# Antibody mutants against a DUF2249 protein

The target is a DUF2249 domain-containing protein from Actinomycetes: MSEPVEILRSAPADAVGTAPSGGSCGCGEHADEIPVLDVRGIPHAVRHGAVFGAFDQVRPGASLVIIAPHAPMPLLAQLSKRAPIETEFLTEGPLEWRVLITRLAA

The starting antibody Fv and first reference, numbered sequentially along each chain: VH: EVQLVQSGAEVKKPGASVKVSCKASGYTSKHGIEHWVRQAPGQGLEWIGYINLGTGEATYRRKFQGRVTMTADTSTSTVYMELSSLRSEDTAVYYCARLTPTPTFKLKSYWGQGTLVTVSS VL: DVQVTQSPSSLSASVGDRVTITCRSSQSLDDSDGVSQVSWYLHKPGKAPQLLIYEASSRASGVPDRFSGSGSGTDFTLTISSLQPEDFATYYCQQSYTDTRTFGQGTKVEIK

This is the structural model for those sequences.
């Protein structure tokens, strides 16, 4: 995997550019944005694993948005087995099914 | 349980406007998509459009473009559909609807009870 | 707008019958993963519509197993394997392949 997780915005380059290498890890750039993972370009064979990897970085109480080519109900069911979640459709296609996935704190 | 409760029946004259409300209860989210569908007497279901609750942006079927406006008030969990320049052909039962994942991760539709709009001279 | 056409427009059937309704589109409704953006709804007089099937073959929550959907591309089928008294209704297919959804004209299933 070589795609950066934070492809949400390219505008605040100054916040990223000043982060010290080797430790503090750009913690500020994650605080303002819900991460977005577009899975439409991920080959089907590895798509679910890529989403699991991203989801495992979502803390209880935080959220992830995925963009899928159709309603990803089997994927959401698999995610629910990893942690309790709530889900909402932000869009309903036709090209972008944006799904908000919130990892529940309980 | 999710419920959508619509405003009451309306009687209007041609050329007037009508504004139908749809209030959600038991499920309050500032995100999601709400659809509007109507059925005129003796006709099938007709999709009108939807509004994105998160952005406030709406998409309308072409035949309604310019006559329909959908708005949302997330503070009261209420969506409005306004149809202007009414004609007798707009006589119908109007429904609001949402599709949502259930806890078992299958889709379910939730619908308002319908609002009869009658347009007569 | 993409149009979908149902057949038949109406039918008469008895409890226990197998009922088949078709929906045809002038263009493919399959997305980039080959998933068909077609839904089936049930509508009874005086009640709101109800989602039965989405993505051509997935049953919505709470929908009994006797309802099944099949097809891809341009041709889709709703099947009721053993008609029950509560199944007498009008059935609609809907395409959601485009931003502007469209319903078929409906198929009324009446008691014989």
């Amino acid at each position: 995997m070589s795609e950066p997780v934070e492809i949400l915005r390219s505008a605040p380059a100054d916040a990223v550019g000043t982060a010290p290498s080797g430790g503090s890890c750009g913690c500020g750039e994650h605080a303002d944005e819900i991460p977005v993972l577009d899975v439409r370009g991920i080959p089907h064979a590895v798509r679910h694993g890529a989403v699991f990897g991203a989801f495992d970085q979502v803390r209880p109480g935080a959220s992830l948005v995925i963009i899928a080519p159709h309603a990803p109900m089997p994927l959401l069911a698999q995610l629910s087995k990893r942690a309790p979640i709530e889900t909402e459709f932000l869009t309903e296609g036709p090209l972008e099914w944006r799904v908000l996935i919130t990892r529940l704190a309980a | 349980e999710v419920q959508l409760v619509q405003s009451g029946a309306e009687v209007k004259k041609p050329g007037a406007s009508v504004k139908v409300s749809c209030k959600a209860s038991g499920y309050t989210s500032k995100h999601g998509i709400e659809h509007w569908v109507r059925q005129a007497p003796g006709q099938g279901l007709e999709w009108i459009g939807y509004i994105n609750l998160g952005t406030g942006e709406a998409t309308y079927r072409r035949k309604f473009q310019g006559r329909v406006t959908m708005t949302a008030d997330t503070s009261t969990s209420t969506v409005y559909m306004e149809l202007s320049s009414l004609r007798s052909e707009d006589t119908a039962v109007y429904y609001c609807a949402r599709l949502t994942p259930t806890p078992t991760f299958k889709l379910k539709s939730y619908w308002g009870q319908g609002t009869l709009v009658t347009v007569s001279s | 707008d993409v149009q979908v056409t149902q057949s038949p427009s109406s039918l008469s059937a008895s409890v226990g019958d197998r009922v088949t309704i078709t929906c045809r589109s002038s263009q493919s409704l399959d997305d980039s993963d080959g998933v068909s953006q077609v839904s089936w709804y049930l509508h009874k007089p005086g009640k709101a519509p109800q989602l039965l099937i989405y993505e051509a073959s997935s049953r919505a929550s709470g929908v009994p197993d006797r309802f099944s959907g099949s097809g891809s591309g341009t041709d889709f089928t709703l099947t009721i394997s053993s008609l029950q008294p509560e199944d007498f209704a009008t059935y609609y297919c809907q395409q959601s392949y485009t931003d502007t959804r469209t319903f078929g004209q409906g198929t009324k299933v009446e008691i014989k």

All structures and outcomes here are computed predictions, untested by experiment.

## Mutant 1

Consider heavy-chain leucine 107 to aspartate with light-chain valine 35 to histidine. Does the pair raise, lower, or preserve predicted binding?

It lowers it. Leu107 rests against target Met73 and Phe89, whereas aspartate only grazes Met73. His35 adds a hydrogen bond to target His70, and the antibody shifts, trading several other contacts. A charge probably suits the hydrophobic patch poorly, though neither edit is tested alone.

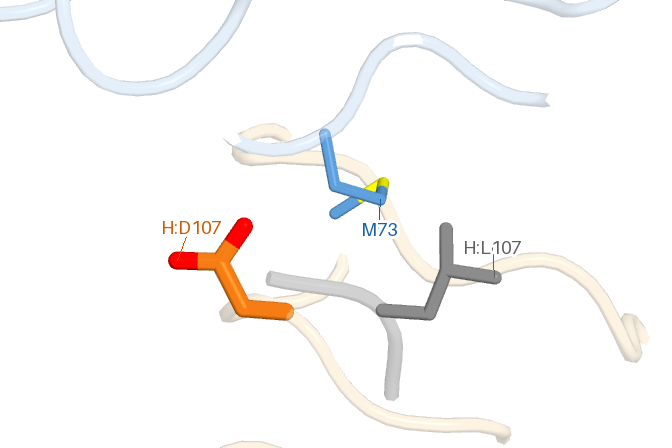
Heavy-chain leucine 107 (gray) to aspartate (orange) beside target Met73 (blue), with the old binder laid onto the new pose. Throughout, dashed lines are the polar contacts of just the one model drawn; the text goes by what most predictions agree on, which may be fewer bonds.

## Mutant 2

Would light-chain aspartate 33 to tyrosine be preferred over the reference?

No, the reference is predicted to bind far better. Asp33 forms a salt bridge with target Arg47 and lies against His70. A bulky, neutral ring cannot keep that charge pairing, but the mutant cannot be placed reliably, so its contacts are unknown.

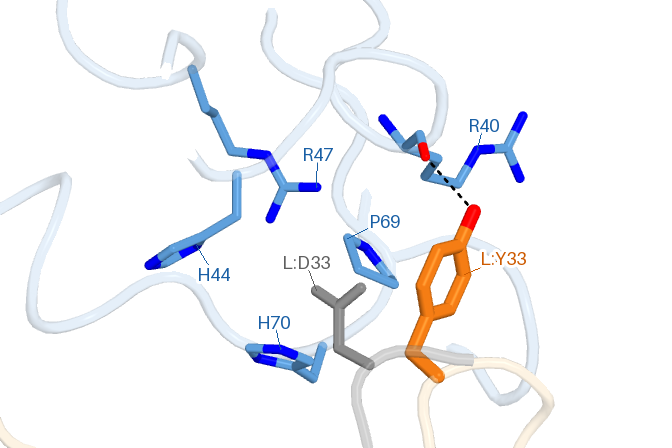
Light-chain aspartate 33 to tyrosine, with target Arg40, His44, Arg47, Pro69 and His70.

## Mutant 3

Does light-chain aspartate 33 to serine make the antibody stick better?

No, predicted binding worsens. Serine touches target Pro69 but gives up Arg47 and His70, and light-chain Asp31 loses its hydrogen bond to His70. With small and large neutral replacements both falling short, the negative charge seems to matter.

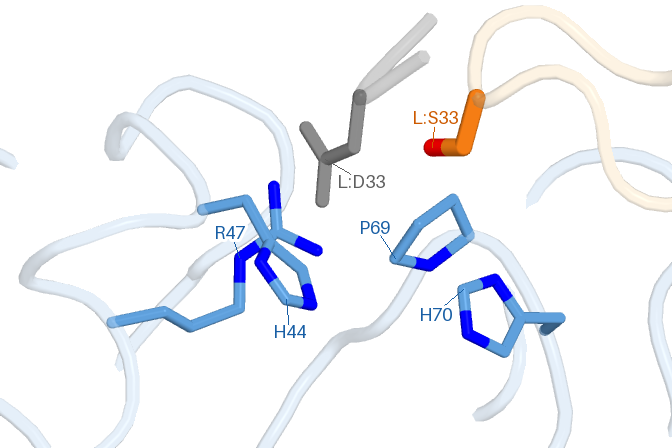
Light-chain aspartate 33 to serine, with target His44, Arg47, Pro69 and His70.

## Mutant 4

Do heavy-chain serine 29 to asparagine and light-chain aspartate 99 to glycine undermine what the reference does well?

No, predicted binding keeps pace, and the reference stays. Position 29 loses its hydrogen bond to target Glu88, and position 99 most of its contact with target Pro94. New contacts may compensate: the heavy-chain Gly32 backbone bonds to Glu88, and light-chain Glu55 meets target Ala71.

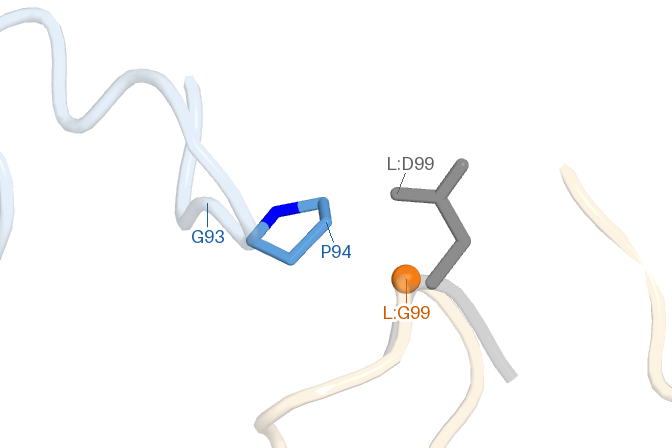
Light-chain aspartate 99 to glycine, with target Gly93 and Pro94.

## Mutant 5

Consider heavy-chain leucine 107 to tyrosine. Does predicted binding rise, fall, or hold?

It falls. Tyrosine contacts target Ala71 and Trp97 instead of Met73 and Phe89, and light-chain Tyr54 also leaves Met73. Alongside the aspartate mutant, this suggests that the patch favors a medium-sized, nonpolar side chain.

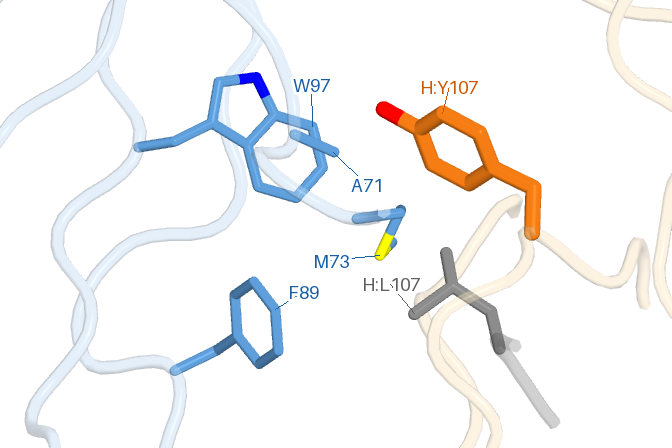
Heavy-chain leucine 107 to tyrosine, with target Ala71, Met73, Phe89 and Trp97.

## Mutant 6

Would heavy-chain asparagine 52 to aspartate be preferred for engaging the target?

No, the reference is expected to bind better. Asn52 hydrogen-bonds to the backbone of target Leu90, while aspartate finds no lasting contact, and heavy-chain His31 lets go of target Glu88. The shapes are similar, so the likely difference is that asparagine's amide can donate a hydrogen bond.

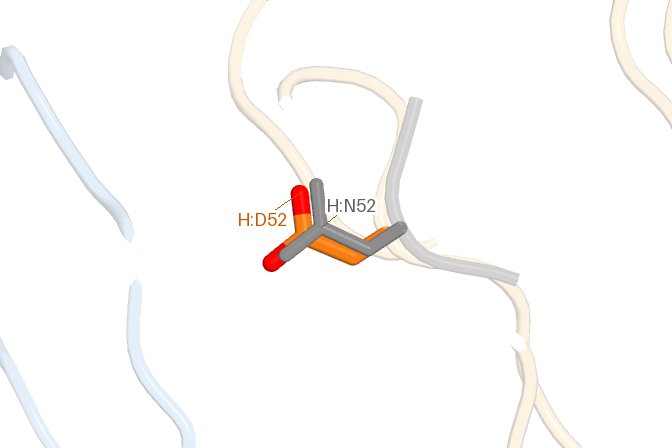
Heavy-chain asparagine 52 to aspartate, with the old binder laid onto the new pose and no target residue close enough to draw.

## Mutant 7

Does heavy-chain isoleucine 33 to asparagine help the antibody hold the target?

Yes, predicted binding improves, and this mutant becomes the reference. Isoleucine lies across target Leu90, Thr91 and Glu92. Asparagine keeps the Glu92 contact and hydrogen-bonds to it through its own backbone, although heavy-chain His35 loses its bond there. Neighboring heavy-chain Gly32 gains a backbone-to-backbone bond with target Phe89, suggesting that the loop settles better along this strand.

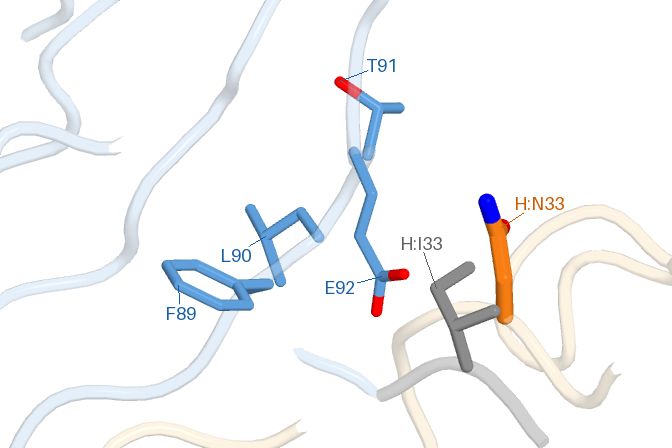
Heavy-chain isoleucine 33 to asparagine, with target Phe89, Leu90, Thr91 and Glu92.

## Mutant 8

Does heavy-chain phenylalanine 105 to methionine undermine the reference?

No, it builds on its predicted binding and is carried forward. Methionine keeps the ring's contacts with target Leu76, Ala77, Ser80 and Ile85, and also reaches Thr87. A flexible hydrophobic chain may fit better than a rigid ring where helix meets strand.

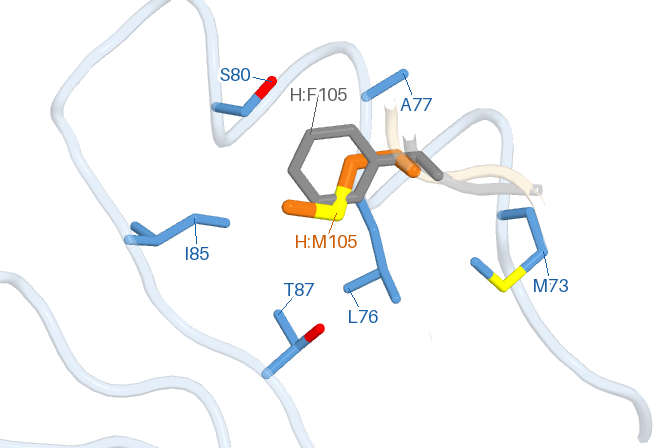
Heavy-chain phenylalanine 105 to methionine, with target Met73, Leu76, Ala77, Ser80, Ile85 and Thr87.

## Mutant 9

Consider light-chain glutamine 37 to phenylalanine with light-chain tyrosine 54 to methionine. Is predicted binding raised, lowered, or preserved?

It is lowered sharply. Phe37 sits against target His70 and Pro94, where glutamine offered little. However, framework position 54 loses target Met73, and light-chain Arg101 loses its bond to the target Glu92 backbone. Either edit could be responsible.

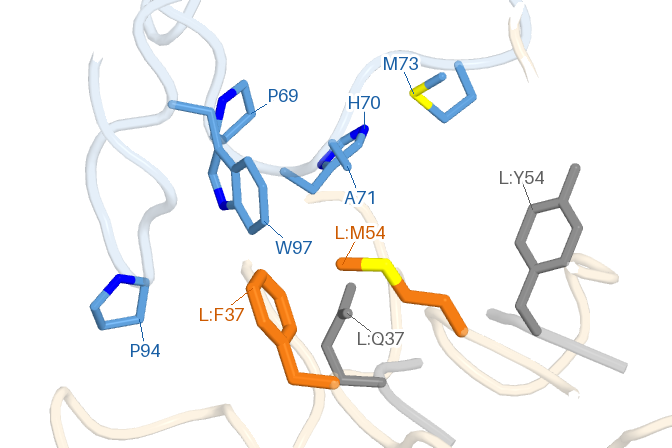
Light-chain glutamine 37 to phenylalanine and tyrosine 54 to methionine, with target residues including His70, Ala71, Met73 and Pro94.

## Mutant 10

Would light-chain threonine 98 to lysine be favored over the reference?

No, the reference has better computed binding. Both side chains merely brush target Pro94, so the contacts do not explain the drop.

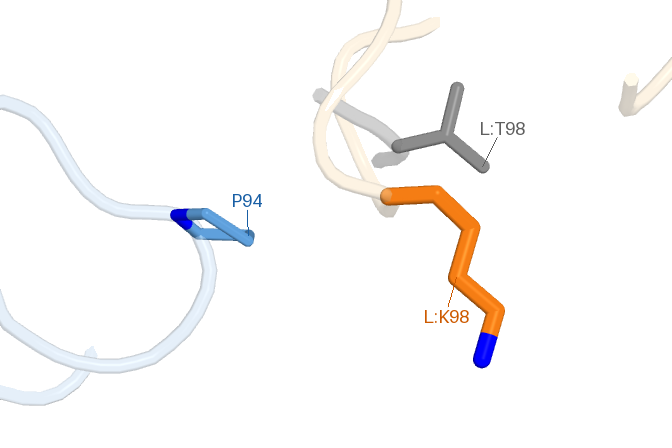
Light-chain threonine 98 to lysine, with target Pro94.

## Mutant 11

Do heavy-chain asparagine 52 to valine and light-chain tyrosine 97 to tryptophan tighten the antibody's grip?

No, modelled binding gets worse. Trp97 gains contact with target Leu95, but valine's side chain cannot hydrogen-bond to the target Leu90 backbone. Aspartate loses the same bond, making position 52 a plausible, though unisolated, cause.

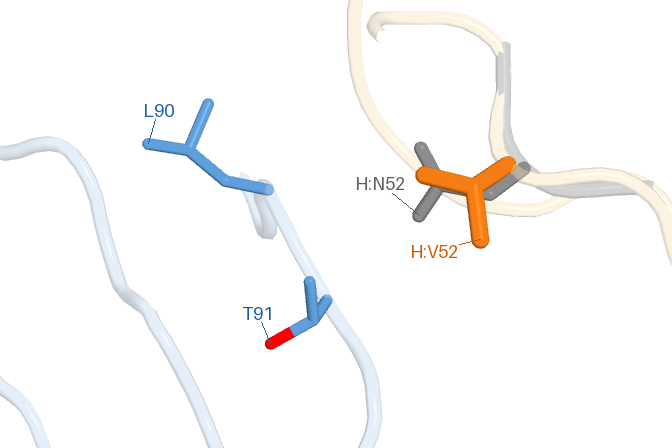
Heavy-chain asparagine 52 to valine, with target Leu90 and Thr91.

## Mutant 12

Do heavy-chain methionine 105 to histidine and light-chain arginine 101 to tyrosine undercut the reference?

Yes, they weaken predicted binding. Histidine gains a hydrogen bond to target Ser80 but no longer reaches Thr87, while tyrosine drops arginine's bond to the target Glu92 backbone. That lost bond, a polar ring in a largely hydrophobic site, or both may account for it.

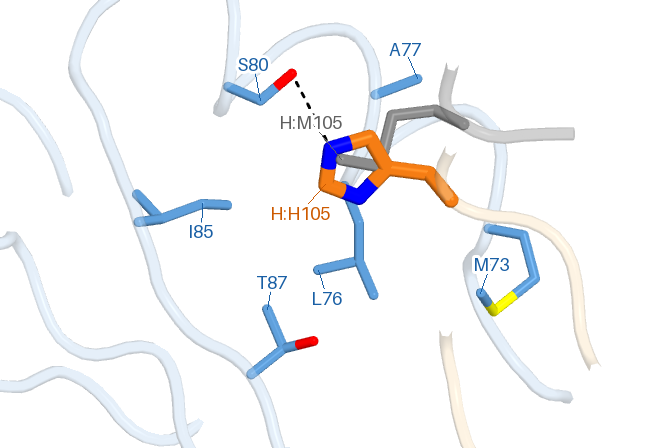
Heavy-chain methionine 105 to histidine, with target residues including Leu76, Ser80, Ile85 and Thr87.

## Mutant 13

Consider heavy-chain threonine 104 to glycine. Does it raise, lower, or preserve predicted binding?

It roughly preserves it, and the reference stays. Neither residue touches the target consistently, which probably explains the tolerance.

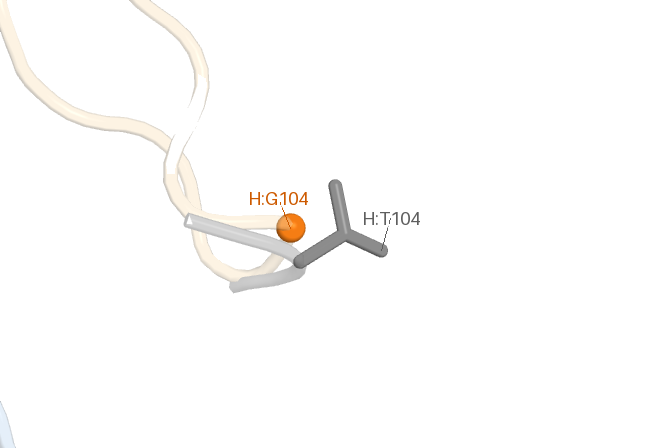
Heavy-chain threonine 104 to glycine, with no target residue close enough to draw.

## Mutant 14

Would heavy-chain glutamate 34 to methionine with light-chain threonine 100 to proline be preferred over the reference?

Yes, this mutant is predicted to bind better, and both edits are kept. Neither position has a stable target contact before or after. Elsewhere, light-chain Asp31, Glu55 and Tyr97 gain packing against target Pro69, Ala71 and Leu95 respectively, while heavy-chain Pro101 leaves target Met73. The effect seems indirect, perhaps through loop shape, and cannot be assigned to either edit.

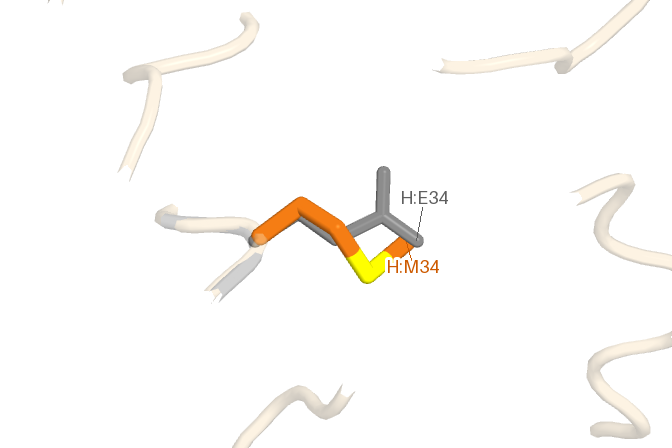
Heavy-chain glutamate 34 to methionine, with the old binder laid onto the new pose and no target residue within drawing range.

## Mutant 15

Do heavy-chain glycine 32 to alanine and light-chain aspartate 31 to arginine make the antibody stick better?

No, predicted binding is far worse. Ala32 loses glycine's backbone bond with target Phe89. Arg31 bonds to the backbones of target Pro69 and Pro94 instead of to His70, and light-chain contacts with target Gly93 and Leu95 disappear. Crowding at the strand and the reversed charge are both possible causes.

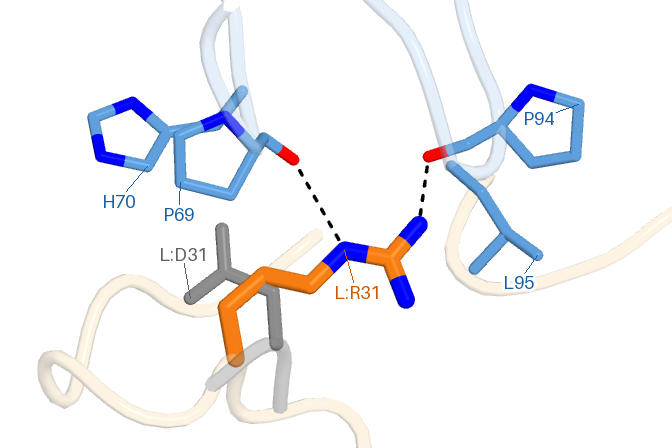
Light-chain aspartate 31 to arginine, with target Pro69, His70, Pro94 and Leu95.

## Mutant 16

Does light-chain glutamine 37 to isoleucine undermine the reference?

No, it keeps pace in predicted binding, and the reference stays. Glutamine only skims target Pro69, His70, Leu95 and Trp97, and isoleucine skims His70, so little seems to be at stake.

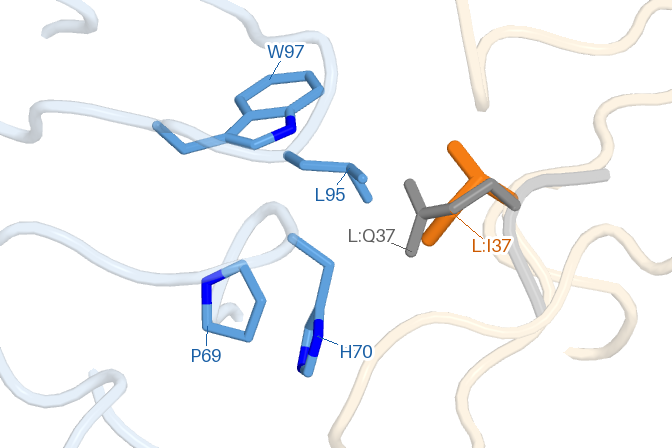
Light-chain glutamine 37 to isoleucine, with target Pro69, His70, Leu95 and Trp97.

## What does this target want from a binder?

The best design is mutant 14, predicted to bind far better than the start. It carries heavy-chain isoleucine 33 to asparagine, glutamate 34 to methionine and phenylalanine 105 to methionine, plus light-chain threonine 100 to proline.

Its sequence: VH: EVQLVQSGAEVKKPGASVKVSCKASGYTSKHGNMHWVRQAPGQGLEWIGYINLGTGEATYRRKFQGRVTMTADTSTSTVYMELSSLRSEDTAVYYCARLTPTPTMKLKSYWGQGTLVTVSS VL: DVQVTQSPSSLSASVGDRVTITCRSSQSLDDSDGVSQVSWYLHKPGKAPQLLIYEASSRASGVPDRFSGSGSGTDFTLTISSLQPEDFATYYCQQSYTDPRTFGQGTKVEIK

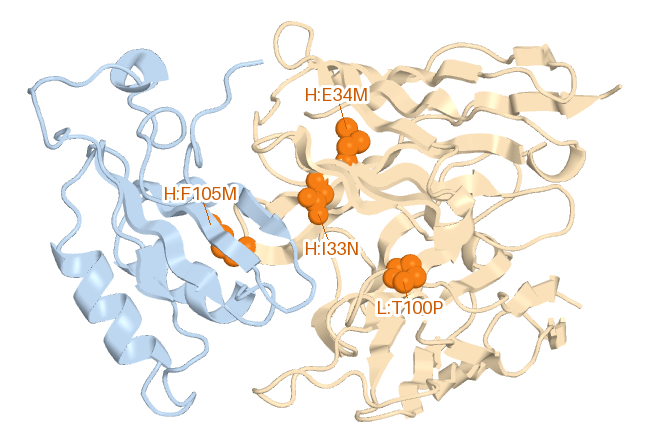
The final complex, with the target pale blue, the binder pale orange and side chains that differ from the start as orange spheres.

In the heavy chain, the predictions favor flexible, nonpolar side chains on the hydrophobic surface: Met105 between target Leu76 and Thr87, and Leu107 against target Met73 and Phe89. Along the target strand from Phe89 to Glu92, they favor compact residues that hydrogen-bond, Gly32 and Asn33 through their backbones and Asn52 through its amide.

In the light chain, they favor acidic Asp33 opposite target Arg47. Paired edits give less certain support to Asp31 near target His70, Tyr54 on target Met73 and Arg101 at the target Glu92 backbone. Heavy-chain Met34 and light-chain Pro100 are favored together despite lacking steady contact.

The predictions argue against neutralizing light-chain Asp33, placing lysine at light-chain 98, removing the hydrogen-bond donor at heavy-chain 52, or putting an acid or a bulky ring at heavy-chain 107.